The target is a pyridoxamine 5'-phosphate oxidase family protein from Actinomycetota.

Target sequence: MSTLAESASAFVETAHRVVWAAVATVDPDGRPRSRVLHPIWEWDGESLVGWIGTGQTSVKADALAGTPFVSVNYWDATQDVATAECAATWCTDIETRRKVWDMYVNAAPPLGYDPSVIPGWESAESDAFSVLRLDPYRLRAFPGTMLVEGTGVVHSWRSAEH

Starting binder sequence: SSEAVRRLRRYLRQNGDDDPGLLLLFLDGALSQPGNSEYDDVAIELLRRLFKKPKNRDYVISVIEEHPDISPRVQQVFEELLQKYS

Co-folded model of the target and the binder:
């Protein structure tokens, strides 16, 4: 079992390189559903928080209203894997929306993008611009070389409450 | 073409237009505002770009499935693309 700091650092390195994640929710009928989303992660040396700027589609909104948890999976052609199991919370406050907007604008492509290209997202204050906050309680990061060659460092972390 | 489509095209020229993830992100955003003419135009532009490559088509279907209330105009284009590339 790795420390949070070890696991978060390895997770973010893979996540911000791969960029696109399969994000799973649980529908109201108890069945899983996944889609590809674009999270951006904030590691401050003590806490890891994930952010997703996304539209509140009725499918995602219904799923999260009943089961406010997501599974996030990054995987690429080198067989690198990074996963996070998270509590998920919609954020409506303007300060969080502005912060997350600026994170996307300031990040280098392809992680960064201009959110105002999305219709209805004219600014961080736009009602259609929604932010999902992810609070991880489980992290995994393992290099593809562990799968292919049995080499590299595997990171795994779980919060004390989970 | 509408101003939203021209802005999209300019952004993609400057930042790359071969990343299917970016196009899927923009498609999801445009579909979250159904029935607005500019948003529908952007969605249609993105659908046509994404469907050119066979590897993207299942991802597009997945995005559409997240938006059960898409406008009739966008739905018609999606169905035409499915038929053309079936």
């Amino acid at each position: 079992m790795s420390t949070l700091a070890e696991s978060a650092s390895a997770f973010v390195e893979t996540a911000h390189r791969v960029v696109w994640a399969a994000v799973a929710t649980v529908d109201p009928d108890g069945r899983p559903r996944s889609r590809v989303l674009h999270p951006i992660w904030e590691w401050d040396g003590e806490s890891l928080v994930g952010w997703i700027g996304t539209g509140q589609t009725s499918v995602k909104a219904d799923a999260l209203a009943g089961t406010p948890f997501v599974s996030v999976n990054y995987w690429d052609a080198t067989q690198d894997v990074a996963t996070a199991e998270c509590a998920a919370t919609w954020c409506t406050d303007i300060e969080t929306r502005r912060k997350v907007w600026d994170m996307y604008v300031n990040a280098a492509p392809p992680l960064g993008y201009d959110p105002s290209v999305i219709p209805g997202w004219e600014s961080a204050e736009s009602d259609a611009f929604s932010v999902l906050r992810l609070d991880p309680y489980r992290l995994r990061a393992f290099p593809g070389t562990m799968l292919v060659e049995g080499t590299g460092v595997v990171h795994s972390w779980r919060s004390a409450e989970h | 073409s509408s101003e939203a489509v021209r802005r999209l095209r300019r952004y993609l020229r400057q930042n790359g237009d071969d990343d299917p993830g970016l196009l899927l992100l923009f498609l999801d955003g445009a579909l979250s505002q159904p029935g607005n003419s500019e948003y529908d135009d952007v969605a249609i532009e993105l659908l046509r770009r994404l469907f050119k490559k066979p590897k993207n088509r299942d991802y597009v279907i997945s995005v559409i499935e997240e938006h059960p209330d898409i406008s009739p105009r966008v739905q018609q284009v999606f169905e035409e693309l499915l038929q053309k590339y079936s």

All structures and effects on binding described here are computed predictions, not experimental measurements.

## Candidate 1

What does E66T, in the binder's fourth helix, do to the starting design?

Result: Predicted binding is weaker. The binder's E66 forms a salt bridge with target R35 and rests against target V59. Threonine is shorter and uncharged, so losing the bridge is a likely cause, although the variant cannot be placed reliably on the target. The starting design remains the best design so far.

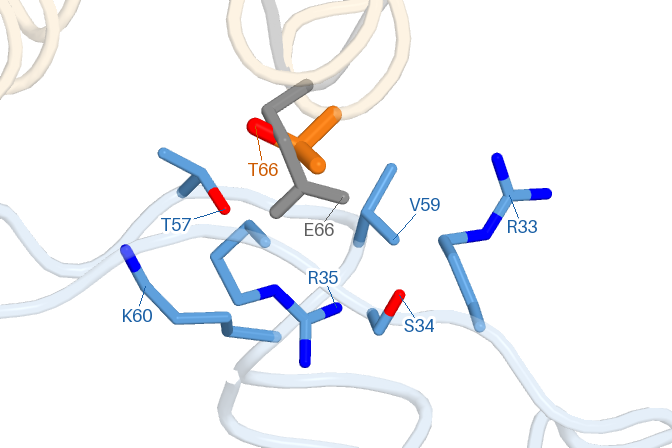
E66T near target R35, V59 and K60, with the old side chain gray, the new one orange and target residues blue. The close-ups each come from a single predicted structure, whose polar contacts are dashed; the discussion ignores those that don't recur across predictions.

## Candidate 2

How does L22F, in the binder's second helix, fare?

Result: Predicted binding is about the same. Leucine only grazes target W20 and Y113, whereas phenylalanine settles against both and reaches H38 and P110. Elsewhere, binder Y11 loses target Y113 and binder Y59 loses target V36, which may cancel the gain. The substitution is not kept.

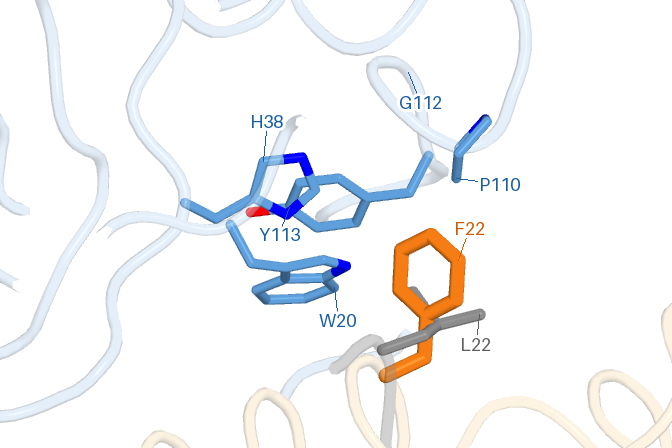
L22F beside target W20, H38, P110 and Y113.

## Candidate 3

What follows from D19E+E66V, in a binder loop and the fourth helix?

Result: The candidate underperforms in silico by a wide margin and is dropped. Binder D19 has only glancing contact with target W20 and P110, and glutamate keeps its charge. Valine at 66 cannot pair with target R35, making it the likelier culprit, but the substitutions come together and the modelled pose is uncertain.

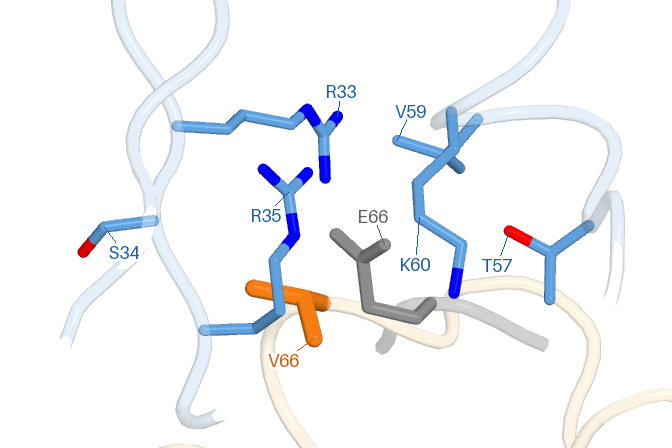
E66V near target R35, V59 and K60.

## Candidate 4

What is the effect of Y11F in the binder's first helix?

Result: The predicted effect is negative, so tyrosine stays. Binder Y11 lies against target Y113, D114 and V117 and hydrogen-bonds to the D114 backbone. Phenylalanine keeps the ring but lacks the hydroxyl, suggesting that this polar group helps seat the starting design. No dependable pose is available to confirm that.

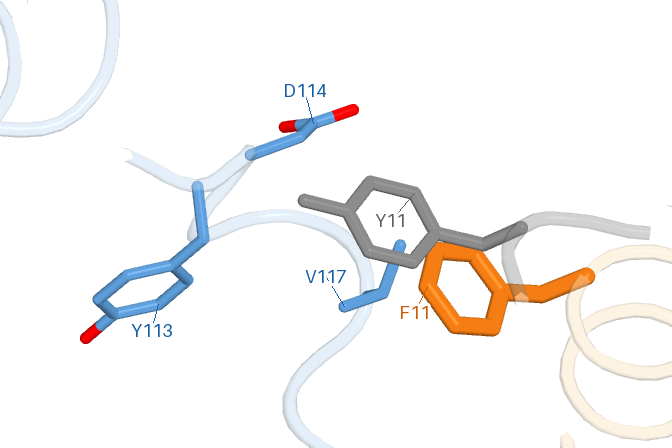
Y11F beside target Y113, D114 and V117.

## Candidate 5

How does L25D+E66R, in the binder's second and fourth helices, compare?

Result: It is a far poorer predicted binder and is set aside. Binder L25 nestles against target W20 and Y113, aromatic surfaces ill suited to a charged aspartate. Arginine at 66 would put a positive charge next to target R35. Either could be damaging, and the uncertain pose cannot separate them.

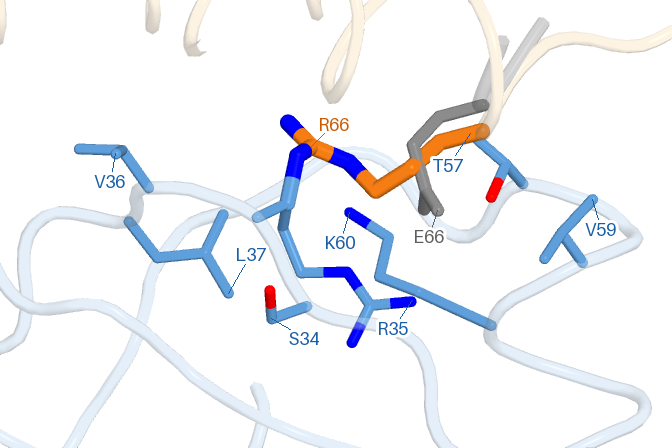
E66R near target R35, V59 and K60.

## Candidate 6

What happens with E65G+E66Q, neighbors in the binder's fourth helix?

Result: The pair is predicted to bind much worse and is discarded. Binder E65 only brushes target R33 and V59, but glycine tends to destabilize helices. Glutamine at 66 lacks the charge that pairs with target R35. Both explanations are plausible, though no reliable binding arrangement emerges.

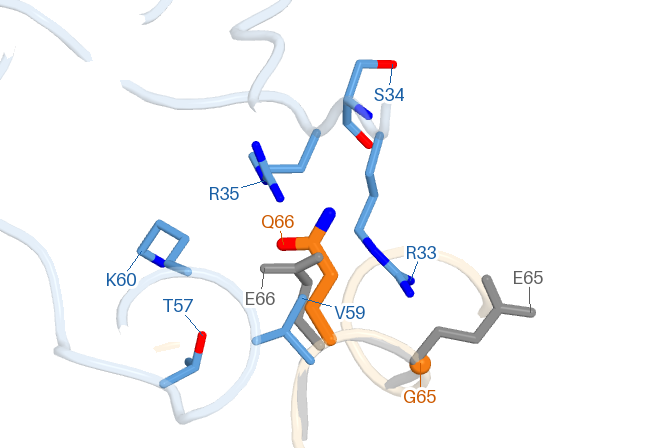
E65G+E66Q, laid onto the earlier design's pose, near target R33, R35 and V59.

## Candidate 7

What does G21H+L25F do in the binder's second helix?

Result: Predicted binding weakens, and neither substitution is kept. Binder G21 just reaches target W20, while binder L25 fits against W20 and Y113. Both replacements add bulky rings, so crowding around W20 is a reasonable guess. With the variant's placement uncertain, neither can be singled out.

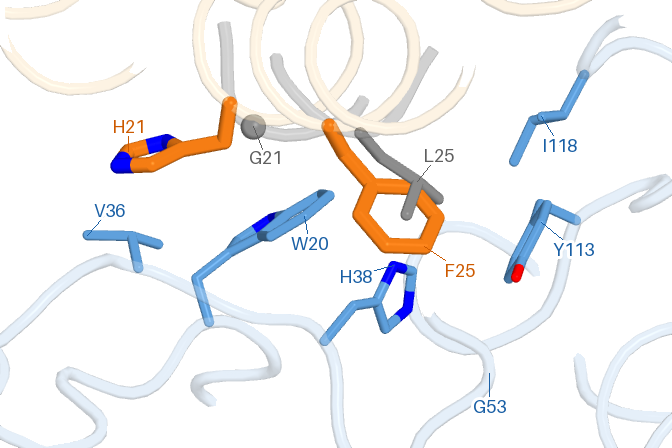
G21H+L25F near target W20, H38 and Y113.

## Candidate 8

How does E65D+E66D, again in the fourth helix, fare?

Result: The predicted effect is neutral. Binder D66 retains the bridge to target R35 and the contact with V59, adding a bridge to K60 and a backbone hydrogen bond with T57. Binder D65 makes a backbone hydrogen bond with target R33.

Binder D19, D28 and P68 also gain contacts with target W20, K60 and V59 respectively, while binder Y11 loses target Y113. Shorter acids appear tolerated, but the extra contacts bring no clear advantage, and the starting design stays.

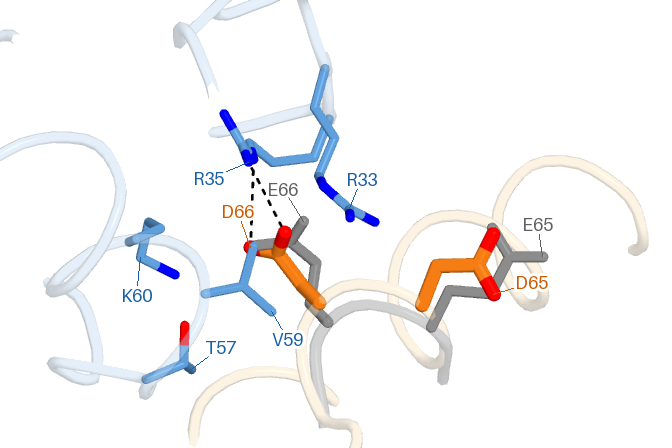
E65D+E66D beside target R33, R35, T57 and K60.

## Candidate 9

What does E66Q do on its own?

Result: It underperforms in silico and is not adopted. Glutamine nearly matches glutamate in size and shape but cannot form the salt bridge to target R35. Although its pose is unresolved, this comparison points to negative charge as what matters at binder position 66.

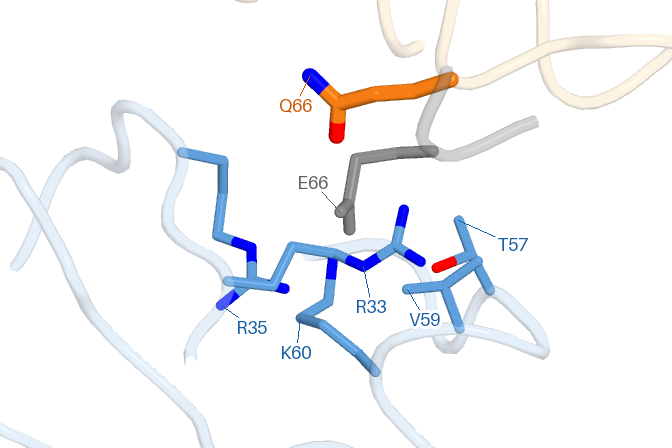
E66Q near target R35, V59 and K60.

## Candidate 10

What comes of R7Q+S62T, in the binder's first and fourth helices?

Result: Predicted binding is essentially unchanged. Binder R7 hydrogen-bonds to the backbone of target S116, whereas glutamine only skims S116 and V117. Threonine at 62, with its extra methyl group, turns a marginal contact with target R35 into a firmer one, and binder Y11 loses target Y113. These shifts may offset one another, and the pair is not retained.

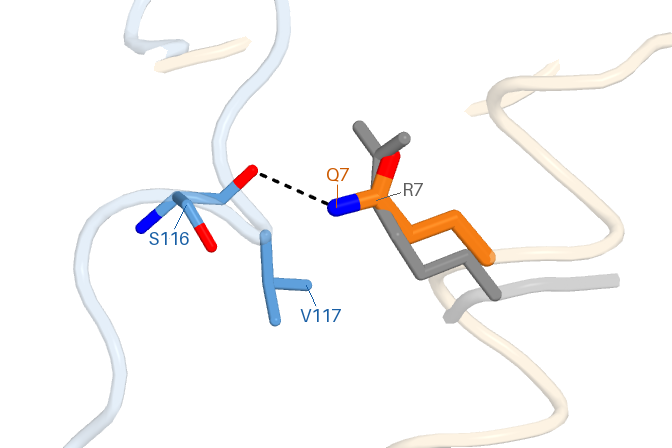
R7Q beside target S116 and V117.

## Candidate 11

How does D19E+E66K, in a binder loop and the fourth helix, compare?

Result: This candidate is predicted to bind far worse and is dropped. Lysine replaces the acidic partner of target R35 with a like charge, so repulsion is plausible. D19E, on the fringe of target W20 and P110, may contribute too, since it is not tested alone and the pose is unreliable.

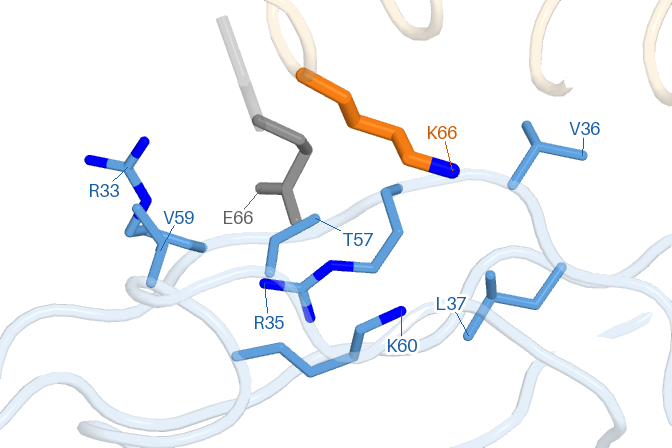
E66K near target R35, V59 and K60.

## Candidate 12

What is the effect of H67G, in the loop after the binder's fourth helix?

Result: It gives a poorer predicted binder, so histidine stays. Binder H67 leans on target T57. Glycine removes that side chain and may loosen the backbone next to binder E66, though the model offers no trustworthy pose to check this against.

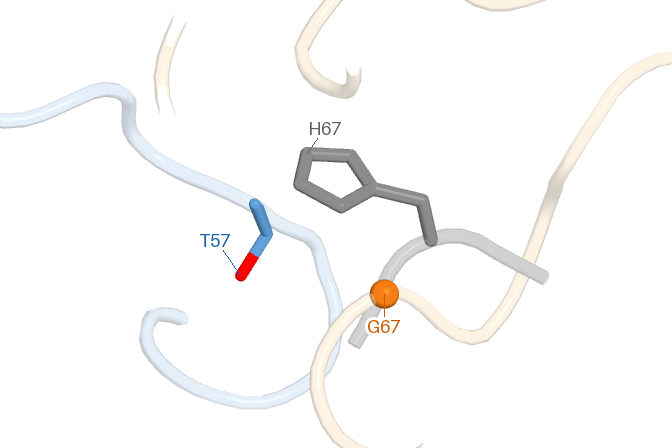
H67G beside target T57.

## Candidate 13

What follows from L22M+E65D, in the binder's second and fourth helices?

Result: The candidate outperforms the starting design in silico and becomes the best design so far. Methionine at 22 rests against target Y113, which leucine only grazed, and binder L25 gains target I118. Position 65 remains marginal to target R33 and V59.

A flexible nonpolar chain may fit this hydrophobic patch better, but neither substitution is isolated. Binder Y11 loses its contacts with target Y113 and D114, including the hydrogen bond, so that bond is not needed in every design.

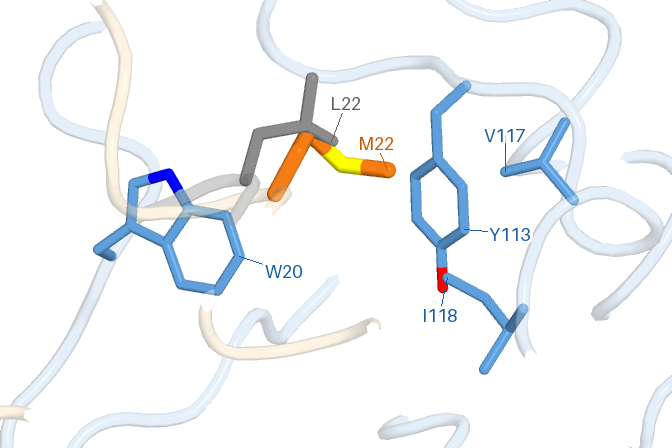
L22M beside target W20, Y113, V117 and I118.

## Candidate 14

With L22M+E65D in place, what does F26M do in the second helix?

Result: Predicted binding is stronger, and F26M is carried forward. In this design, both phenylalanine and methionine at binder position 26 touch target V117 and P119, so the contacts do not explain the gain. Methionine may simply adapt to this nonpolar surface more easily than a rigid ring.

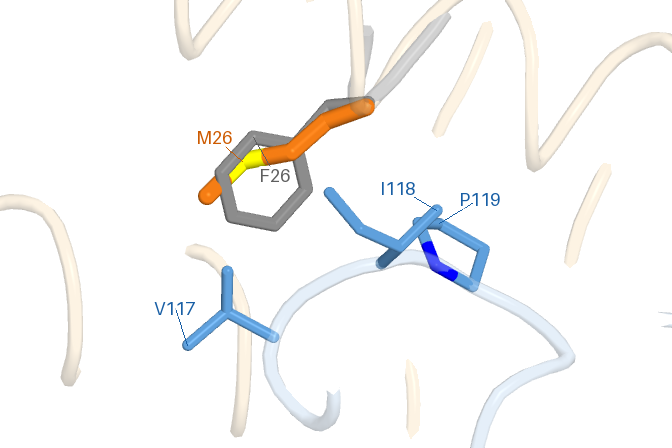
F26M beside target V117, I118 and P119.

## Candidate 15

How does adding L8A+D58A, in the binder's first and fourth helices, turn out?

Result: The predicted effect is positive, making this the best design so far. Binder L8 has by now no lasting target contact, yet alanine reaches target P119. Position 58 makes no steady contact before or after.

Binder A4 gains a backbone hydrogen bond with target E122, binder M22 gains target V117, and binder R7 trades its hydrogen bond to target S116 for side-by-side packing. A smaller residue at 8 may let the first helix settle differently, but D58A could share the credit.

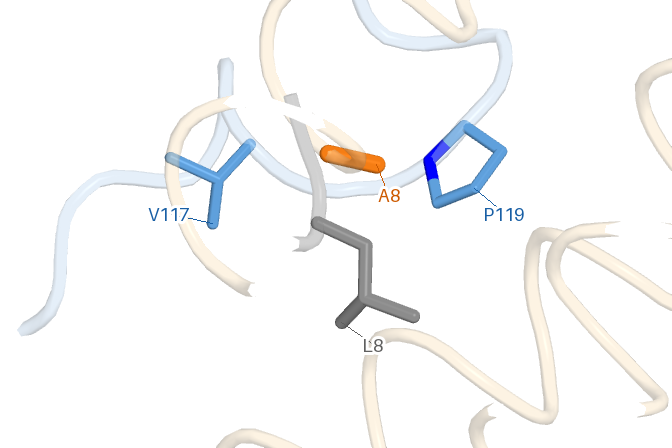
L8A beside target V117 and P119.

## Candidate 16

What does S1M+E66D, at the binder's N-terminus and in its fourth helix, do to this design?

Result: It is predicted to bind worse and is not kept. Binder D66 preserves the bridges to target R35 and K60 and the contact with V59, but lacks the hydrogen bond that E66 now makes to T57. Position 1 has no stable target contact either way, and binder M26 loses its contact with target I118. The pair alone cannot show which substitution is responsible.

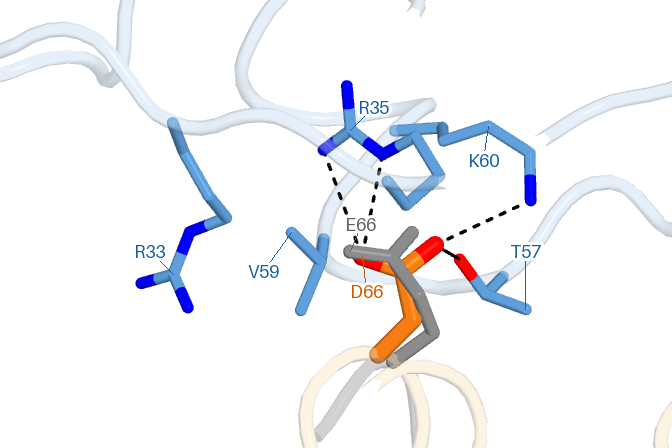
E66D beside target R35, T57, V59 and K60.

## Candidate 17

How does D28A, in the binder's second helix, fare?

Result: Predicted binding is weaker, so aspartate stays. Binder D28 lightly touches target T54, G55 and T57, and alanine makes no lasting contact. Such faint contacts explain little. The acid may also complement nearby target K60, with which it pairs in candidate 8.

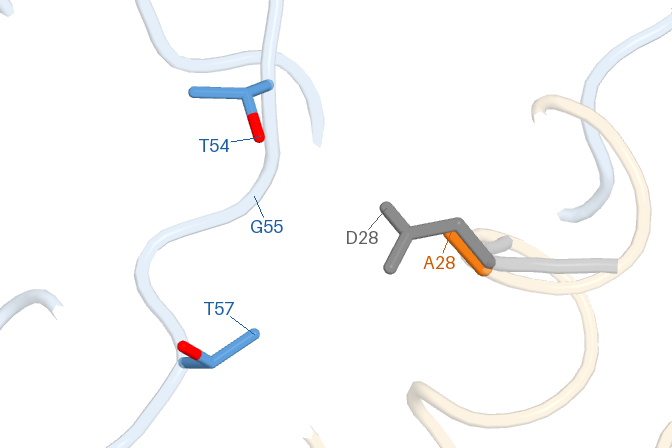
D28A near target T54, G55 and T57.

## Candidate 18

What does S1M do on its own?

Result: It is a much poorer predicted binder and is discarded. Neither residue at binder position 1 engages the target steadily. Binder M26 again loses target I118, hinting at an indirect shift, but the contacts do not account for so large a drop. S1M could therefore explain the outcome of candidate 16 without any harm from E66D.

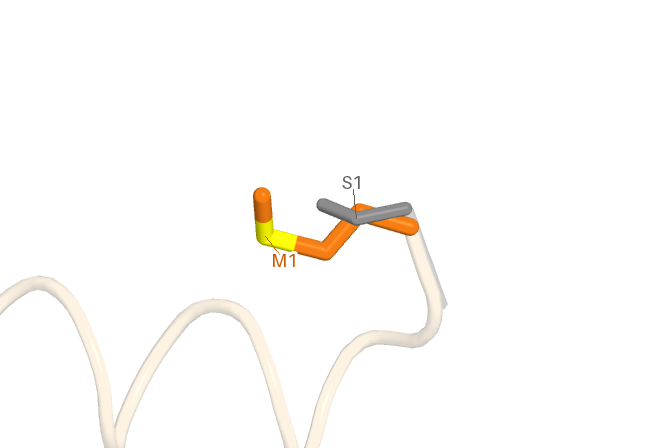
S1M, with no target residue close enough to be drawn.

## What this target wants

The best design overall is candidate 15, carrying L8A+L22M+F26M+D58A+E65D. It is predicted to bind far better than the starting design, with a confidently modelled interface.

Final binder sequence: SSEAVRRARRYLRQNGDDDPGMLLLMLDGALSQPGNSEYDDVAIELLRRLFKKPKNRAYVISVIDEHPDISPRVQQVFEELLQKYS

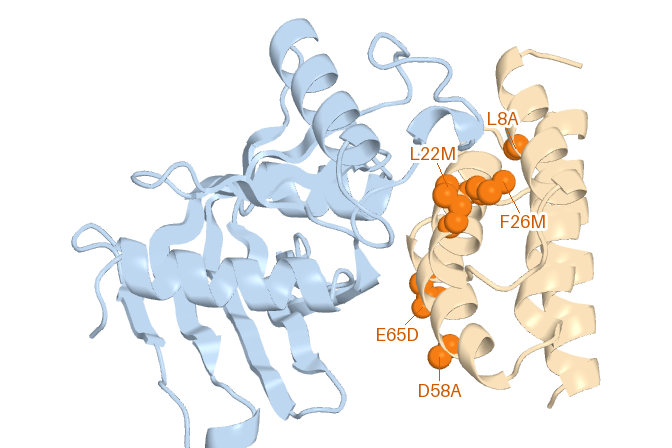
The final complex, with the target pale blue, the binder pale orange and side chains that differ from the start as orange spheres.

The predictions favor an acid at binder position 66, facing target R35 and K60. Glutamate also hydrogen-bonds to target T57, and aspartate appears tolerated. Every candidate with a neutral or positive residue here underperforms. Nearby, binder H67 and P68 cover target T57 and V59, and binder Y59 meets target V36.

They also favor adaptable nonpolar side chains against target W20, Y113, V117 and I118, supplied by binder M22, L25 and M26. Of these, only methionine at 26 is shown to help on its own. Binder A8, A30 and Y39 surround target P119, with Y39 hydrogen-bonding to the G120 backbone, while binder Y11 rests against target V117.

The predictions argue against removing the charge at 66 and against Y11F, H67G, D28A and S1M. Charge or extra bulk at binder position 25 also looks unfavorable, though that evidence comes only from paired substitutions.